Designing an antibody Fv against Cas2

The target is the CRISPR-associated endonuclease Cas2 from Frankiaceae.

Target sequence: MTEPDGRFLVSFDVSSDRRRRKVATALERHGPKVLRSVYDLDLSVGRLDRLAARLTGLVEPDDHIVIVPYCPRCRQ

Starting Fv, numbered sequentially along each chain: VH: QVQLKQSDAELVKPGASVKISCKASGYDSDYHYTHWVKQKPEQGLDWIGYIRPLDDNIKYNEKFKDKVTLTADKSSSTASMHLNSLTSEDSAVYFCKRDAVIFTYWGQGTTLTVSS VL: DILMTQSHKFMSTSVGDRVSITCKASQDVSYQLAWYQQKPGRSPKVLIYSASTRHTGVPDRFTGSGSGTDFTLTISNVQSEDLTDYFCQQSYKSNQTFGVGTKLELK

Co-folded model of the target and the binder:
Amino acid sequence: MTEPDGRFLVSFDVSSDRRRRKVATALERHGPKVLRSVYDLDLSVGRLDRLAARLTGLVEPDDHIVIVPYCPRCRQ
Amino acid sequence: QVQLKQSDAELVKPGASVKISCKASGYDSDYHYTHWVKQKPEQGLDWIGYIRPLDDNIKYNEKFKDKVTLTADKSSSTASMHLNSLTSEDSAVYFCKRDAVIFTYWGQGTTLTVSS
Amino acid sequence: DILMTQSHKFMSTSVGDRVSITCKASQDVSYQLAWYQQKPGRSPKVLIYSASTRHTGVPDRFTGSGSGTDFTLTISNVQSEDLTDYFCQQSYKSNQTFGVGTKLELK
Repeated sequence: MTEPDGRFLVSFDVSSDRRRRKVATALERHGPKVLRSVYDLDLSVGRLDRLAARLTGLVEPDDHIVIVPYCPRCRQ
Repeated sequence: QVQLKQSDAELVKPGASVKISCKASGYDSDYHYTHWVKQKPEQGLDWIGYIRPLDDNIKYNEKFKDKVTLTADKSSSTASMHLNSLTSEDSAVYFCKRDAVIFTYWGQGTTLTVSS
Repeated sequence: DILMTQSHKFMSTSVGDRVSITCKASQDVSYQLAWYQQKPGRSPKVLIYSASTRHTGVPDRFTGSGSGTDFTLTISNVQSEDLTDYFCQQSYKSNQTFGVGTKLELK
């Protein structure tokens, strides 16, 4: 059964240029950049789970990634 | 989506060693950090350390560095925690835990009882 | 280590009430704060991640707020199943630390 897509803002604070580019490249596959180090993603929660795992592998534990779900039909 | 299954409860004597395992099911776990956490009854949670199988990136809480050794087996998606020189202070429930940003998964816990 | 302080070990409430549980970090942890619910004999269940975002399947009555050092978990319209333990966790530093917990009891 396919889960419905949701909308998520992903922000990251990664100190290494190399790691930052890798994070950005991974996020670009799922939605546009809307601010510096912020992407607007359109994907299912299950796909987001897998993406979050990949992002965890691309960063160091003290790098920071924030994911915020939002409702596109609400005031945006 | 990810499930973590820990090994069964252990009853051991002081001075022994024990291995607690944590097997992940679902997608490839090489990228994830497996964290280990100690919980004694009526007490808070103590972070023990983490291991990432991708590159064997390991960090220990200084409180546990002489007590614990963390290992991981990529082929079986299993992380293990070895506890040495057991005392009654090591009696606790031990959890493995995996974080991927907003996705947090906990094992069911393994109860370790150290009793003479 | 970043010390996570929950000022109340116990809080009394009634079904239908609104209760707020606080968590204070000894230094800035930005939004890297999670709230957990733990029932006796069970593993912790994540309620809130990134300070304010509900985990999938968590009822709307659970609300997280705050950033930096001061965080609050608010439970509106408390249900009998909510009368259990709650604790916070920071993941800003890799040496993760936890609040000692707040037990929510029937008044």

All structures and binding effects described here are computed predictions, not measurements.

Problem 1. VH Tyr33, in CDR-H1, rests against Cas2 Thr56 and Pro61. Does Tyr33His strengthen or weaken the predicted complex?

Solution. It weakens it, so the starting design remains the current lead. The variant cannot be placed reliably, but histidine may cover this patch less well than the larger tyrosine.

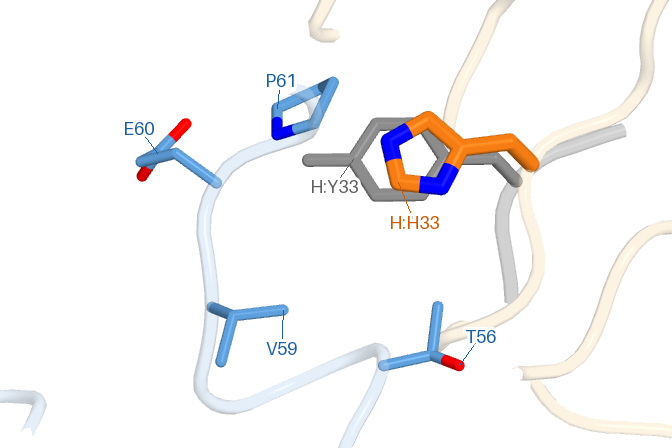
VH Tyr33His near Cas2 Thr56 and Pro61, with the old side chain gray, the new one orange and target residues blue. Here and below, any dashes link polar atoms that lie close in one sampled model; some don't hold up in repeat predictions, and the text doesn't count them.

Problem 2. VH Tyr27 (CDR-H1) hydrogen-bonds to Cas2 Asp49 and touches Arg50, while VH Arg52 (CDR-H2) hydrogen-bonds to the target backbone at Gly57 and Val59. Do Tyr27Asp and Arg52Val tighten the modelled hold?

Solution. No, predicted binding gets far weaker, and both are dropped. No dependable structure emerges. Aspartate might repel Cas2 Asp49, and valine cannot make arginine's side-chain hydrogen bonds, so either could be responsible.

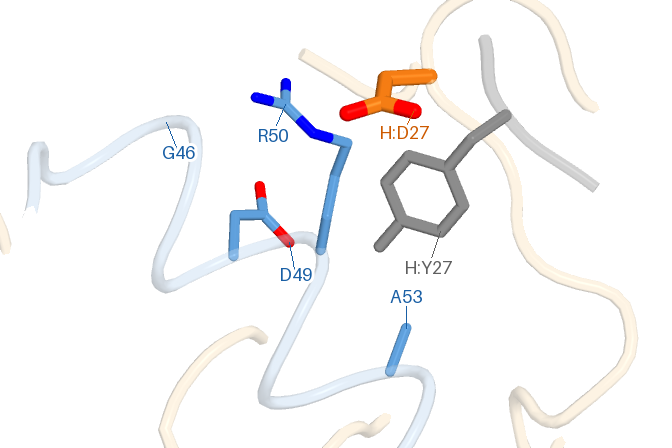
VH Tyr27Asp, overlaid on the earlier design's pose, near Cas2 Asp49 and Arg50.

Problem 3. VH Val101 (CDR-H3) contacts Cas2 Ala52, Ile65 and Ile67. VL Gln32 (CDR-L1) touches Cas2 His64 and hydrogen-bonds to the Ile65 backbone. Is the variant with VH Val101Ile and VL Gln32Met a better binder than the current lead?

Solution. Yes, it is predicted to be better, and both mutations are kept. VH Ile101 retains valine's partners and also reaches Cas2 Leu55. VL Met32 stays against Cas2 His64 without the backbone bond, and VH His32 eases away from Cas2 Ala53. Fuller hydrophobic packing between the target's helix and strand may explain the gain, though neither mutation is tested alone.

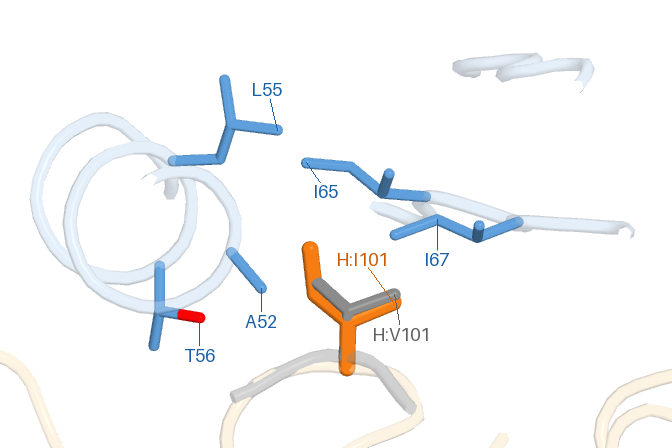
VH Val101Ile among Cas2 Ala52, Leu55, Ile65 and Ile67.

Problem 4. VH Ile102, in CDR-H3, lies against Cas2 Ile67. Does Ile102Leu hurt binding?

Solution. Yes, predicted binding suffers badly, so isoleucine stays. The new pose is uncertain, but since the two residues are isomers, side-chain shape probably matters here.

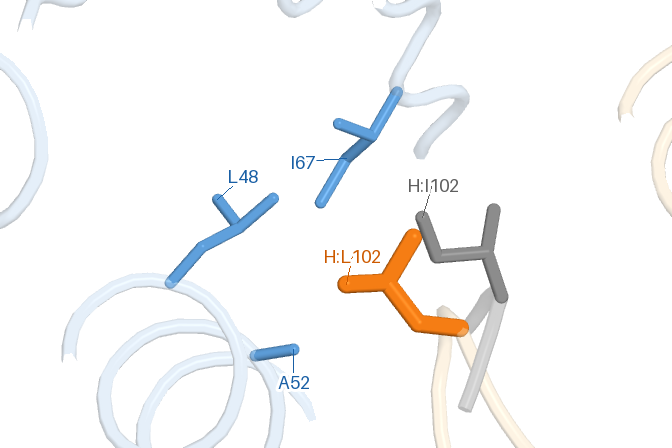
VH Ile102Leu near Cas2 Leu48, Ala52 and Ile67.

Problem 5. VH Tyr31 (CDR-H1) touches Cas2 Ala53, Arg54 and Gly57. VH Phe103 (CDR-H3) covers the target's helical residues Val45, Leu48, Asp49 and Ala52. Would Tyr31Trp with Phe103Ile improve the binder?

Solution. Probably not; it looks worse, and neither is kept. With no trustworthy pose, the cause is open: tryptophan may be too bulky, or isoleucine may cover too little of the helix.

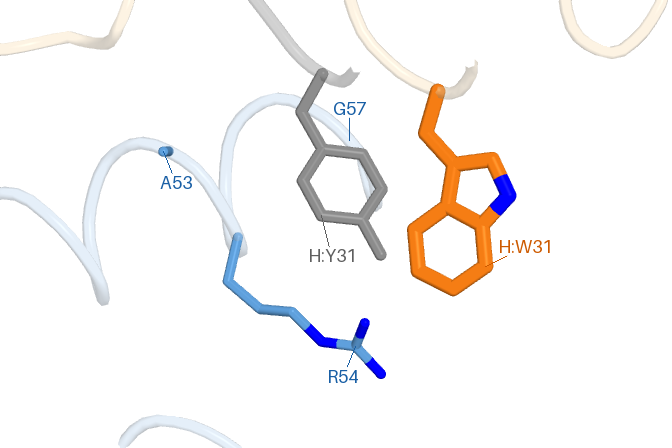
VH Tyr31Trp beside Cas2 Ala53, Arg54 and Gly57.

Problem 6. VH Tyr33 meets Cas2 Thr56 and Pro61, and VH Phe103 lies on that same helical patch. Do Tyr33Ile and Phe103Tyr strengthen or weaken the complex?

Solution. They weaken the predicted complex greatly and are discarded. The new contacts cannot be assigned. Removing an aromatic ring at VH 33 or pushing a hydroxyl into a largely nonpolar patch could each be costly.

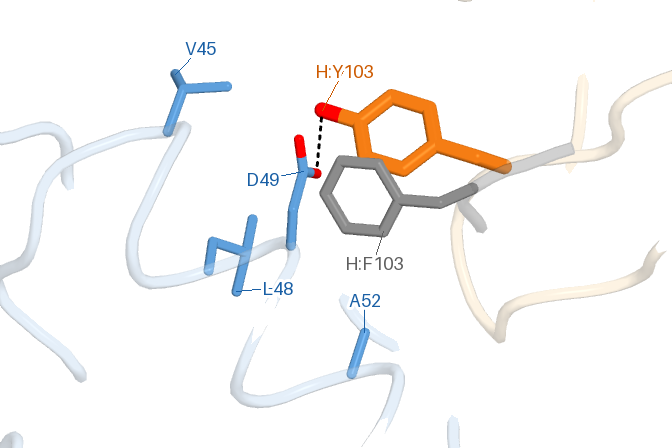
VH Phe103Tyr beside Cas2 Val45, Leu48, Asp49 and Ala52.

Problem 7. VL Gln96, in CDR-L3, has no consistent contact with Cas2. Does Gln96Arg strengthen the binder's hold?

Solution. No, predicted binding stays roughly where it was, and glutamine is retained. The arginine hydrogen-bonds to the backbone of Cas2 Pro61, and Cas2 Glu60 gains a hydrogen bond from VH Tyr33 and a salt bridge from VH Arg52. However, VH Tyr31 leaves Cas2 Ala53 and Arg54, and VH Tyr33 leaves Cas2 Thr56. Losses on the helix seem to cancel gains on the loop.

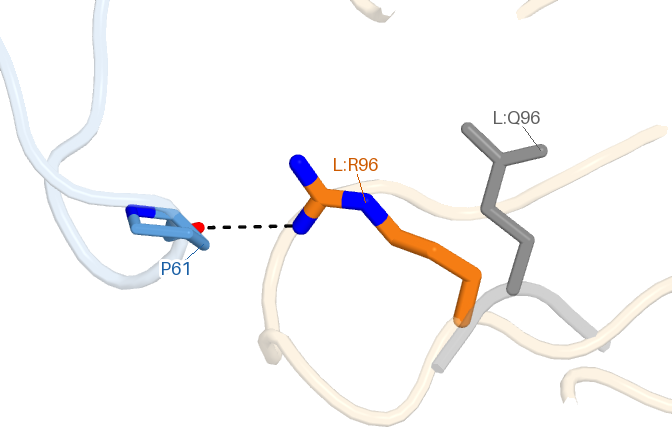
VL Gln96Arg near Cas2 Pro61.

Problem 8. VH Tyr27 now touches Cas2 Arg50 and Ala53, while VH Phe103 still covers Cas2 Val45, Leu48, Asp49 and Ala52. Is the variant with Tyr27Leu and Phe103Val a better binder?

Solution. No, it is predicted to be poorer, and the current lead stands. Its placement is unclear, but both mutations swap a ring for a smaller side chain, plausibly reducing contact with the helix.

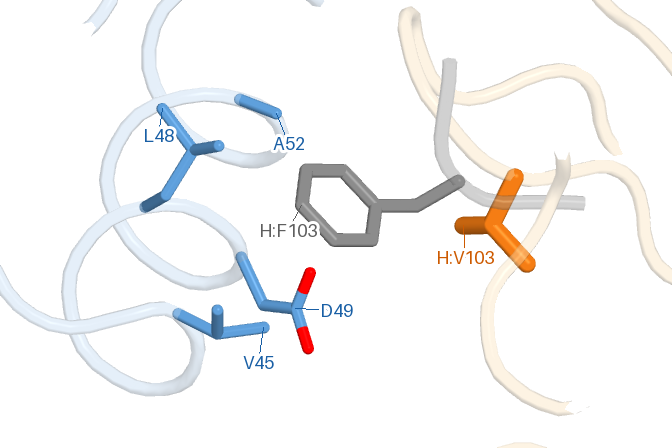
VH Phe103Val beside Cas2 Val45, Leu48, Asp49 and Ala52.

Problem 9. VH His32, in CDR-H1, only grazes Cas2 Ala53. Does His32Tyr hurt binding?

Solution. No, it helps predicted binding and joins the current lead. The tyrosine hydrogen-bonds to Cas2 Asp49 and sits against Ala53. VH Arg98 gains a salt bridge to Cas2 Asp49 and VH Ala100 meets Cas2 Ala53, although VH Tyr27 and Tyr31 lose some helix contacts. Better pairing of the target's aspartate is the likely benefit.

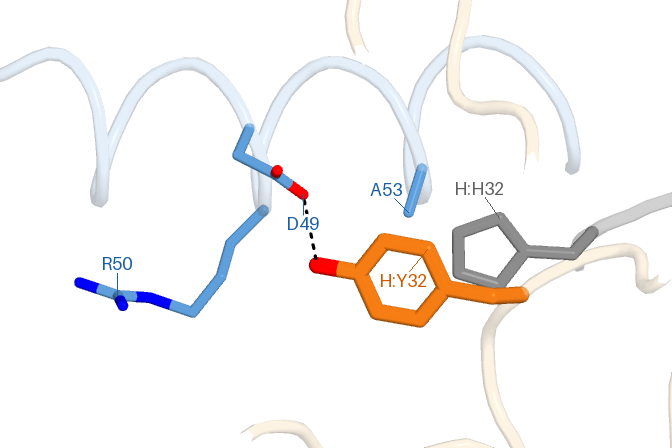
VH His32Tyr near Cas2 Asp49, Arg50 and Ala53.

Problem 10. With VH Tyr32 in place, VH Ile102 still contacts Cas2 Ile67. Would Ile102Leu make this binder better?

Solution. Probably not; it looks far worse and is rejected. No reliable pose is found, but the preference for isoleucine evidently survives the change in CDR-H1.

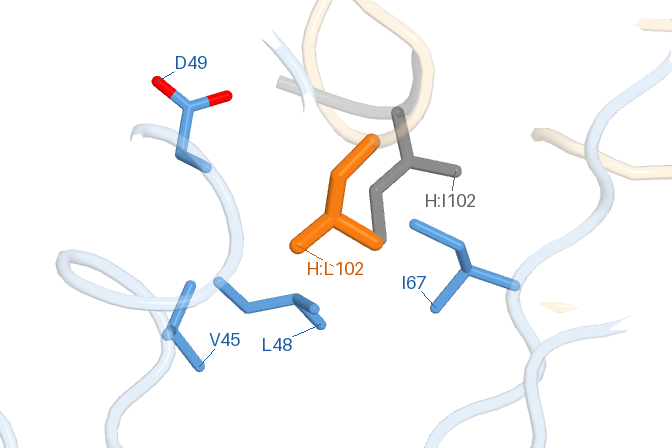
VH Ile102Leu near Cas2 Val45, Leu48, Asp49 and Ile67.

Problem 11. VL Gln96 still lacks a steady target partner. Does Gln96Arg strengthen or weaken the current lead's complex?

Solution. It sharply weakens the modelled complex and is not adopted. Arginine again bonds to the backbone of Cas2 Pro61, but now the binder shifts. VH Tyr33 and Tyr50 gain contacts around that loop, while VH Tyr32 loses its bond to Cas2 Asp49, and packing against Cas2 Ala52 and Thr56 is reduced. The trade may cost more now that it breaks the new aspartate bond.

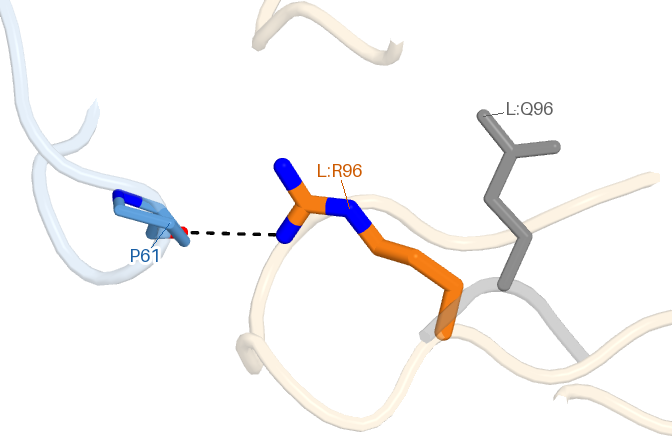
VL Gln96Arg beside Cas2 Pro61.

Problem 12. VL Ser94, in CDR-L3, just brushes Cas2 Pro61. Does Ser94Ala tighten the hold?

Solution. No, computed binding is about the same, so serine stays. Alanine only skims Cas2 Pro61 and Asp62, suggesting that the serine hydroxyl contributes little.

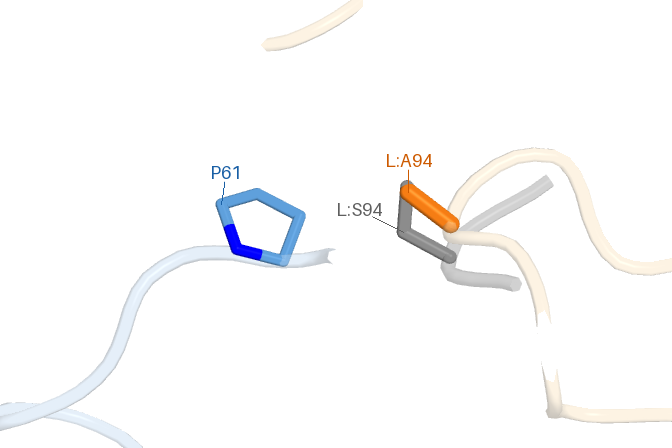
VL Ser94Ala near Cas2 Pro61.

Problem 13. VH Tyr32 hydrogen-bonds to Cas2 Asp49 and leans on Ala53. Is the Tyr32Arg variant a better binder than the current lead?

Solution. Yes, it is predicted to bind better and becomes the current lead. Arginine keeps the Cas2 Ala53 contact and takes over the salt bridge with Asp49 from VH Arg98. VH Tyr27 regains Cas2 Arg50, and VH Tyr31 regains Cas2 Ala53 and Arg54. A flexible, positive side chain seems to satisfy the aspartate while letting its neighbours settle onto the helix.

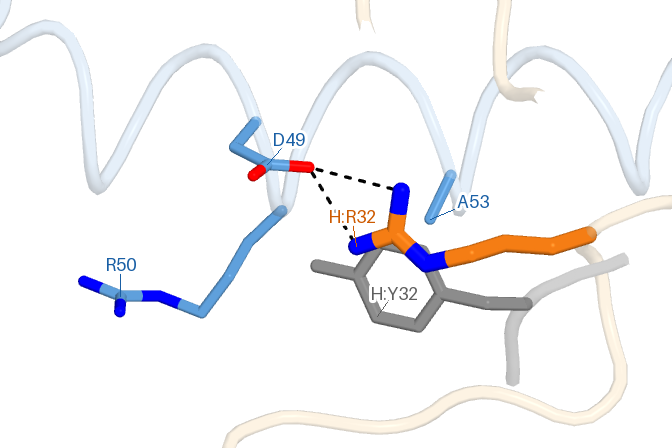
VH Tyr32Arg near Cas2 Asp49, Arg50 and Ala53.

Problem 14. In the design carrying VH Arg32, VH Ile102 rests on Cas2 Ile67. Does Ile102Leu hurt binding here?

Solution. Yes, the predicted loss is large, and isoleucine is retained. Leucine still touches Cas2 Ile67, but the framework residue VL Tyr49 loses Cas2 Pro69, while contacts form at Cas2 Pro61 and Asp62. Different branching may nudge the binder toward that loop, though the contacts hardly explain so large a drop.

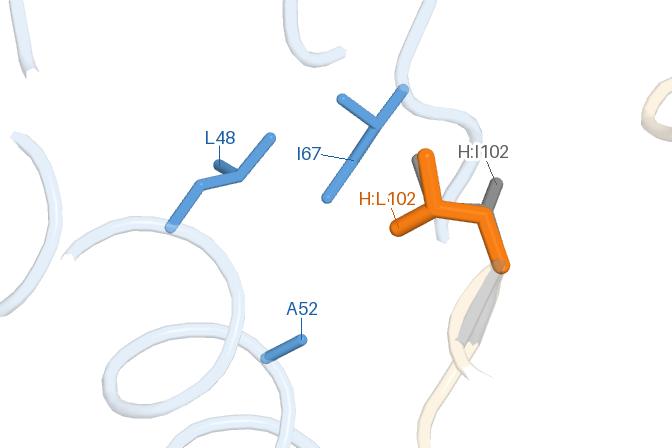
VH Ile102Leu beside Cas2 Leu48, Ala52 and Ile67.

Problem 15. VH Tyr33 now presses only on Cas2 Thr56. Would Tyr33His improve the current lead?

Solution. Probably not; it looks worse, so tyrosine stays. Histidine makes only glancing contact with Cas2 Thr56 and Pro61. VH Tyr50 gains Cas2 Pro61 and VL Ser94 a backbone hydrogen bond to Cas2 Asp62, apparently too little to replace tyrosine's packing.

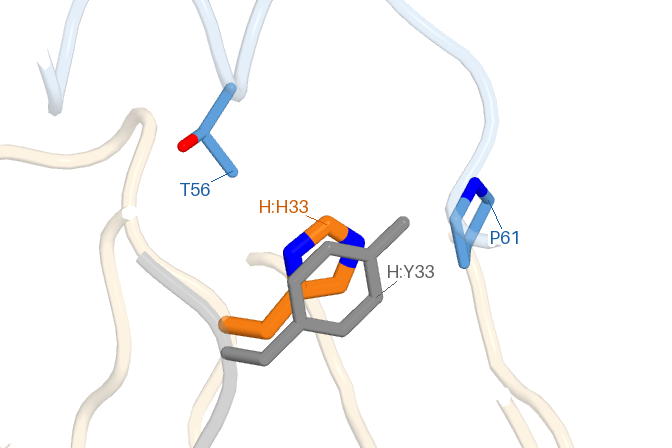
VH Tyr33His near Cas2 Thr56 and Pro61.

Problem 16. VH Tyr33 and Ile102 contact Cas2 Thr56 and Ile67, respectively. Do Tyr33His and Ile102Leu together strengthen or weaken the complex?

Solution. They greatly weaken the predicted complex, and neither is kept. Histidine scarcely reaches Cas2 Thr56 and Pro61, leucine stays on Ile67, and VL Tyr49 loses Cas2 Pro69. Despite added contacts at Cas2 Pro61, Asp62 and Val66, neither mutation appears to compensate for the other.

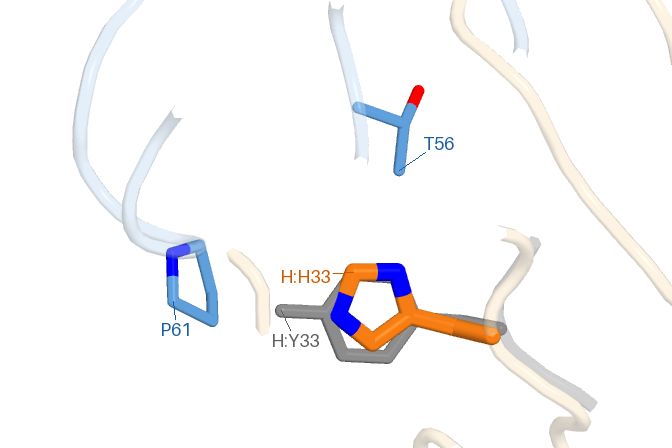
VH Tyr33His beside Cas2 Thr56 and Pro61.

Problem 17. VH Ile102 sits on Cas2 Ile67, and VL Ser94 lightly touches Cas2 Pro61. Does combining VH Ile102Leu with VL Ser94Ala strengthen the hold?

Solution. No, predicted binding gets far weaker, and both are dropped. Leucine keeps Cas2 Ile67. Alanine makes a backbone hydrogen bond to Cas2 Asp62 and meets Pro61, which VH Tyr33 and Tyr50 now touch too. Leucine is the likely cause, since alone it is damaging, whereas alanine alone is neutral in an earlier design.

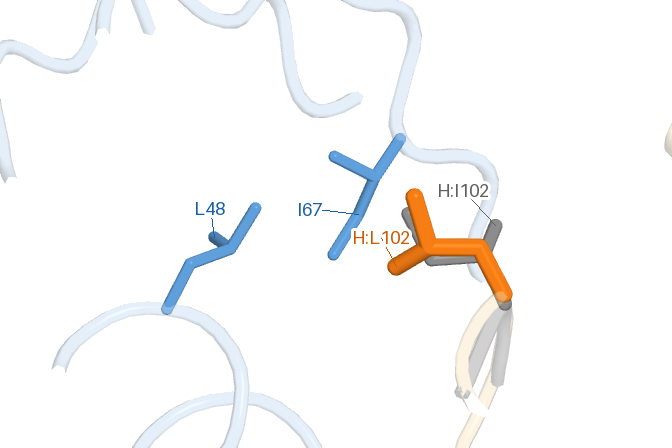
VH Ile102Leu near Cas2 Leu48 and Ile67.

The best design overall is the variant from Problem 13, carrying VH His32Arg, VH Val101Ile and VL Gln32Met relative to the start. Its interface is modelled with confidence, and it is predicted to bind far better than the starting Fv.

Final sequence: VH: QVQLKQSDAELVKPGASVKISCKASGYDSDYRYTHWVKQKPEQGLDWIGYIRPLDDNIKYNEKFKDKVTLTADKSSSTASMHLNSLTSEDSAVYFCKRDAIIFTYWGQGTTLTVSS VL: DILMTQSHKFMSTSVGDRVSITCKASQDVSYMLAWYQQKPGRSPKVLIYSASTRHTGVPDRFTGSGSGTDFTLTISNVQSEDLTDYFCQQSYKSNQTFGVGTKLELK

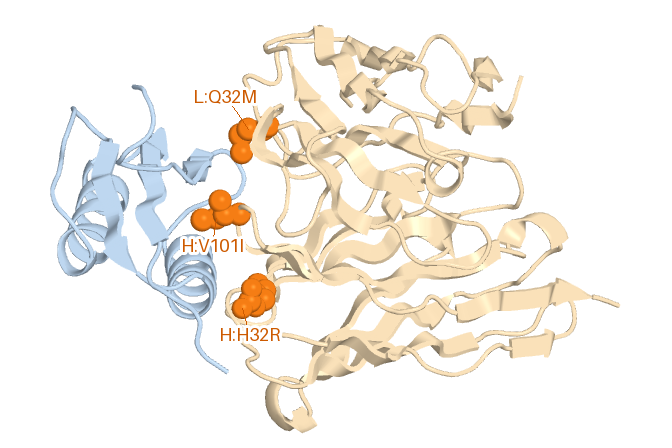
The whole final complex, with Cas2 pale blue, the binder pale orange and the side chains that differ from the start as orange spheres.

The predictions favor a hydrophobic CDR-H3 fitted against the Cas2 helix and strand: VH Ile101 reaching Cas2 Leu55, VH Ile102 on Cas2 Ile67, and VH Phe103 over Cas2 Val45 and Leu48. VH Ile101 shares its credit with VL Met32, which lies on Cas2 His64. In CDR-H1, they favor a partner for Cas2 Asp49 at VH 32, with arginine ahead of tyrosine and tyrosine ahead of histidine, and a tyrosine at VH 33 against Cas2 Thr56.

They disfavor leucine at VH 102, histidine at VH 33 and arginine at VL 96, which is neutral at best. VH Tyr27, Tyr31, Arg52 and Phe103 look worth keeping, although they are only ever replaced in double mutants. Extra contacts around Cas2 Pro61 bring no predicted gain in these variants, so the hold on the helix and strand should come first.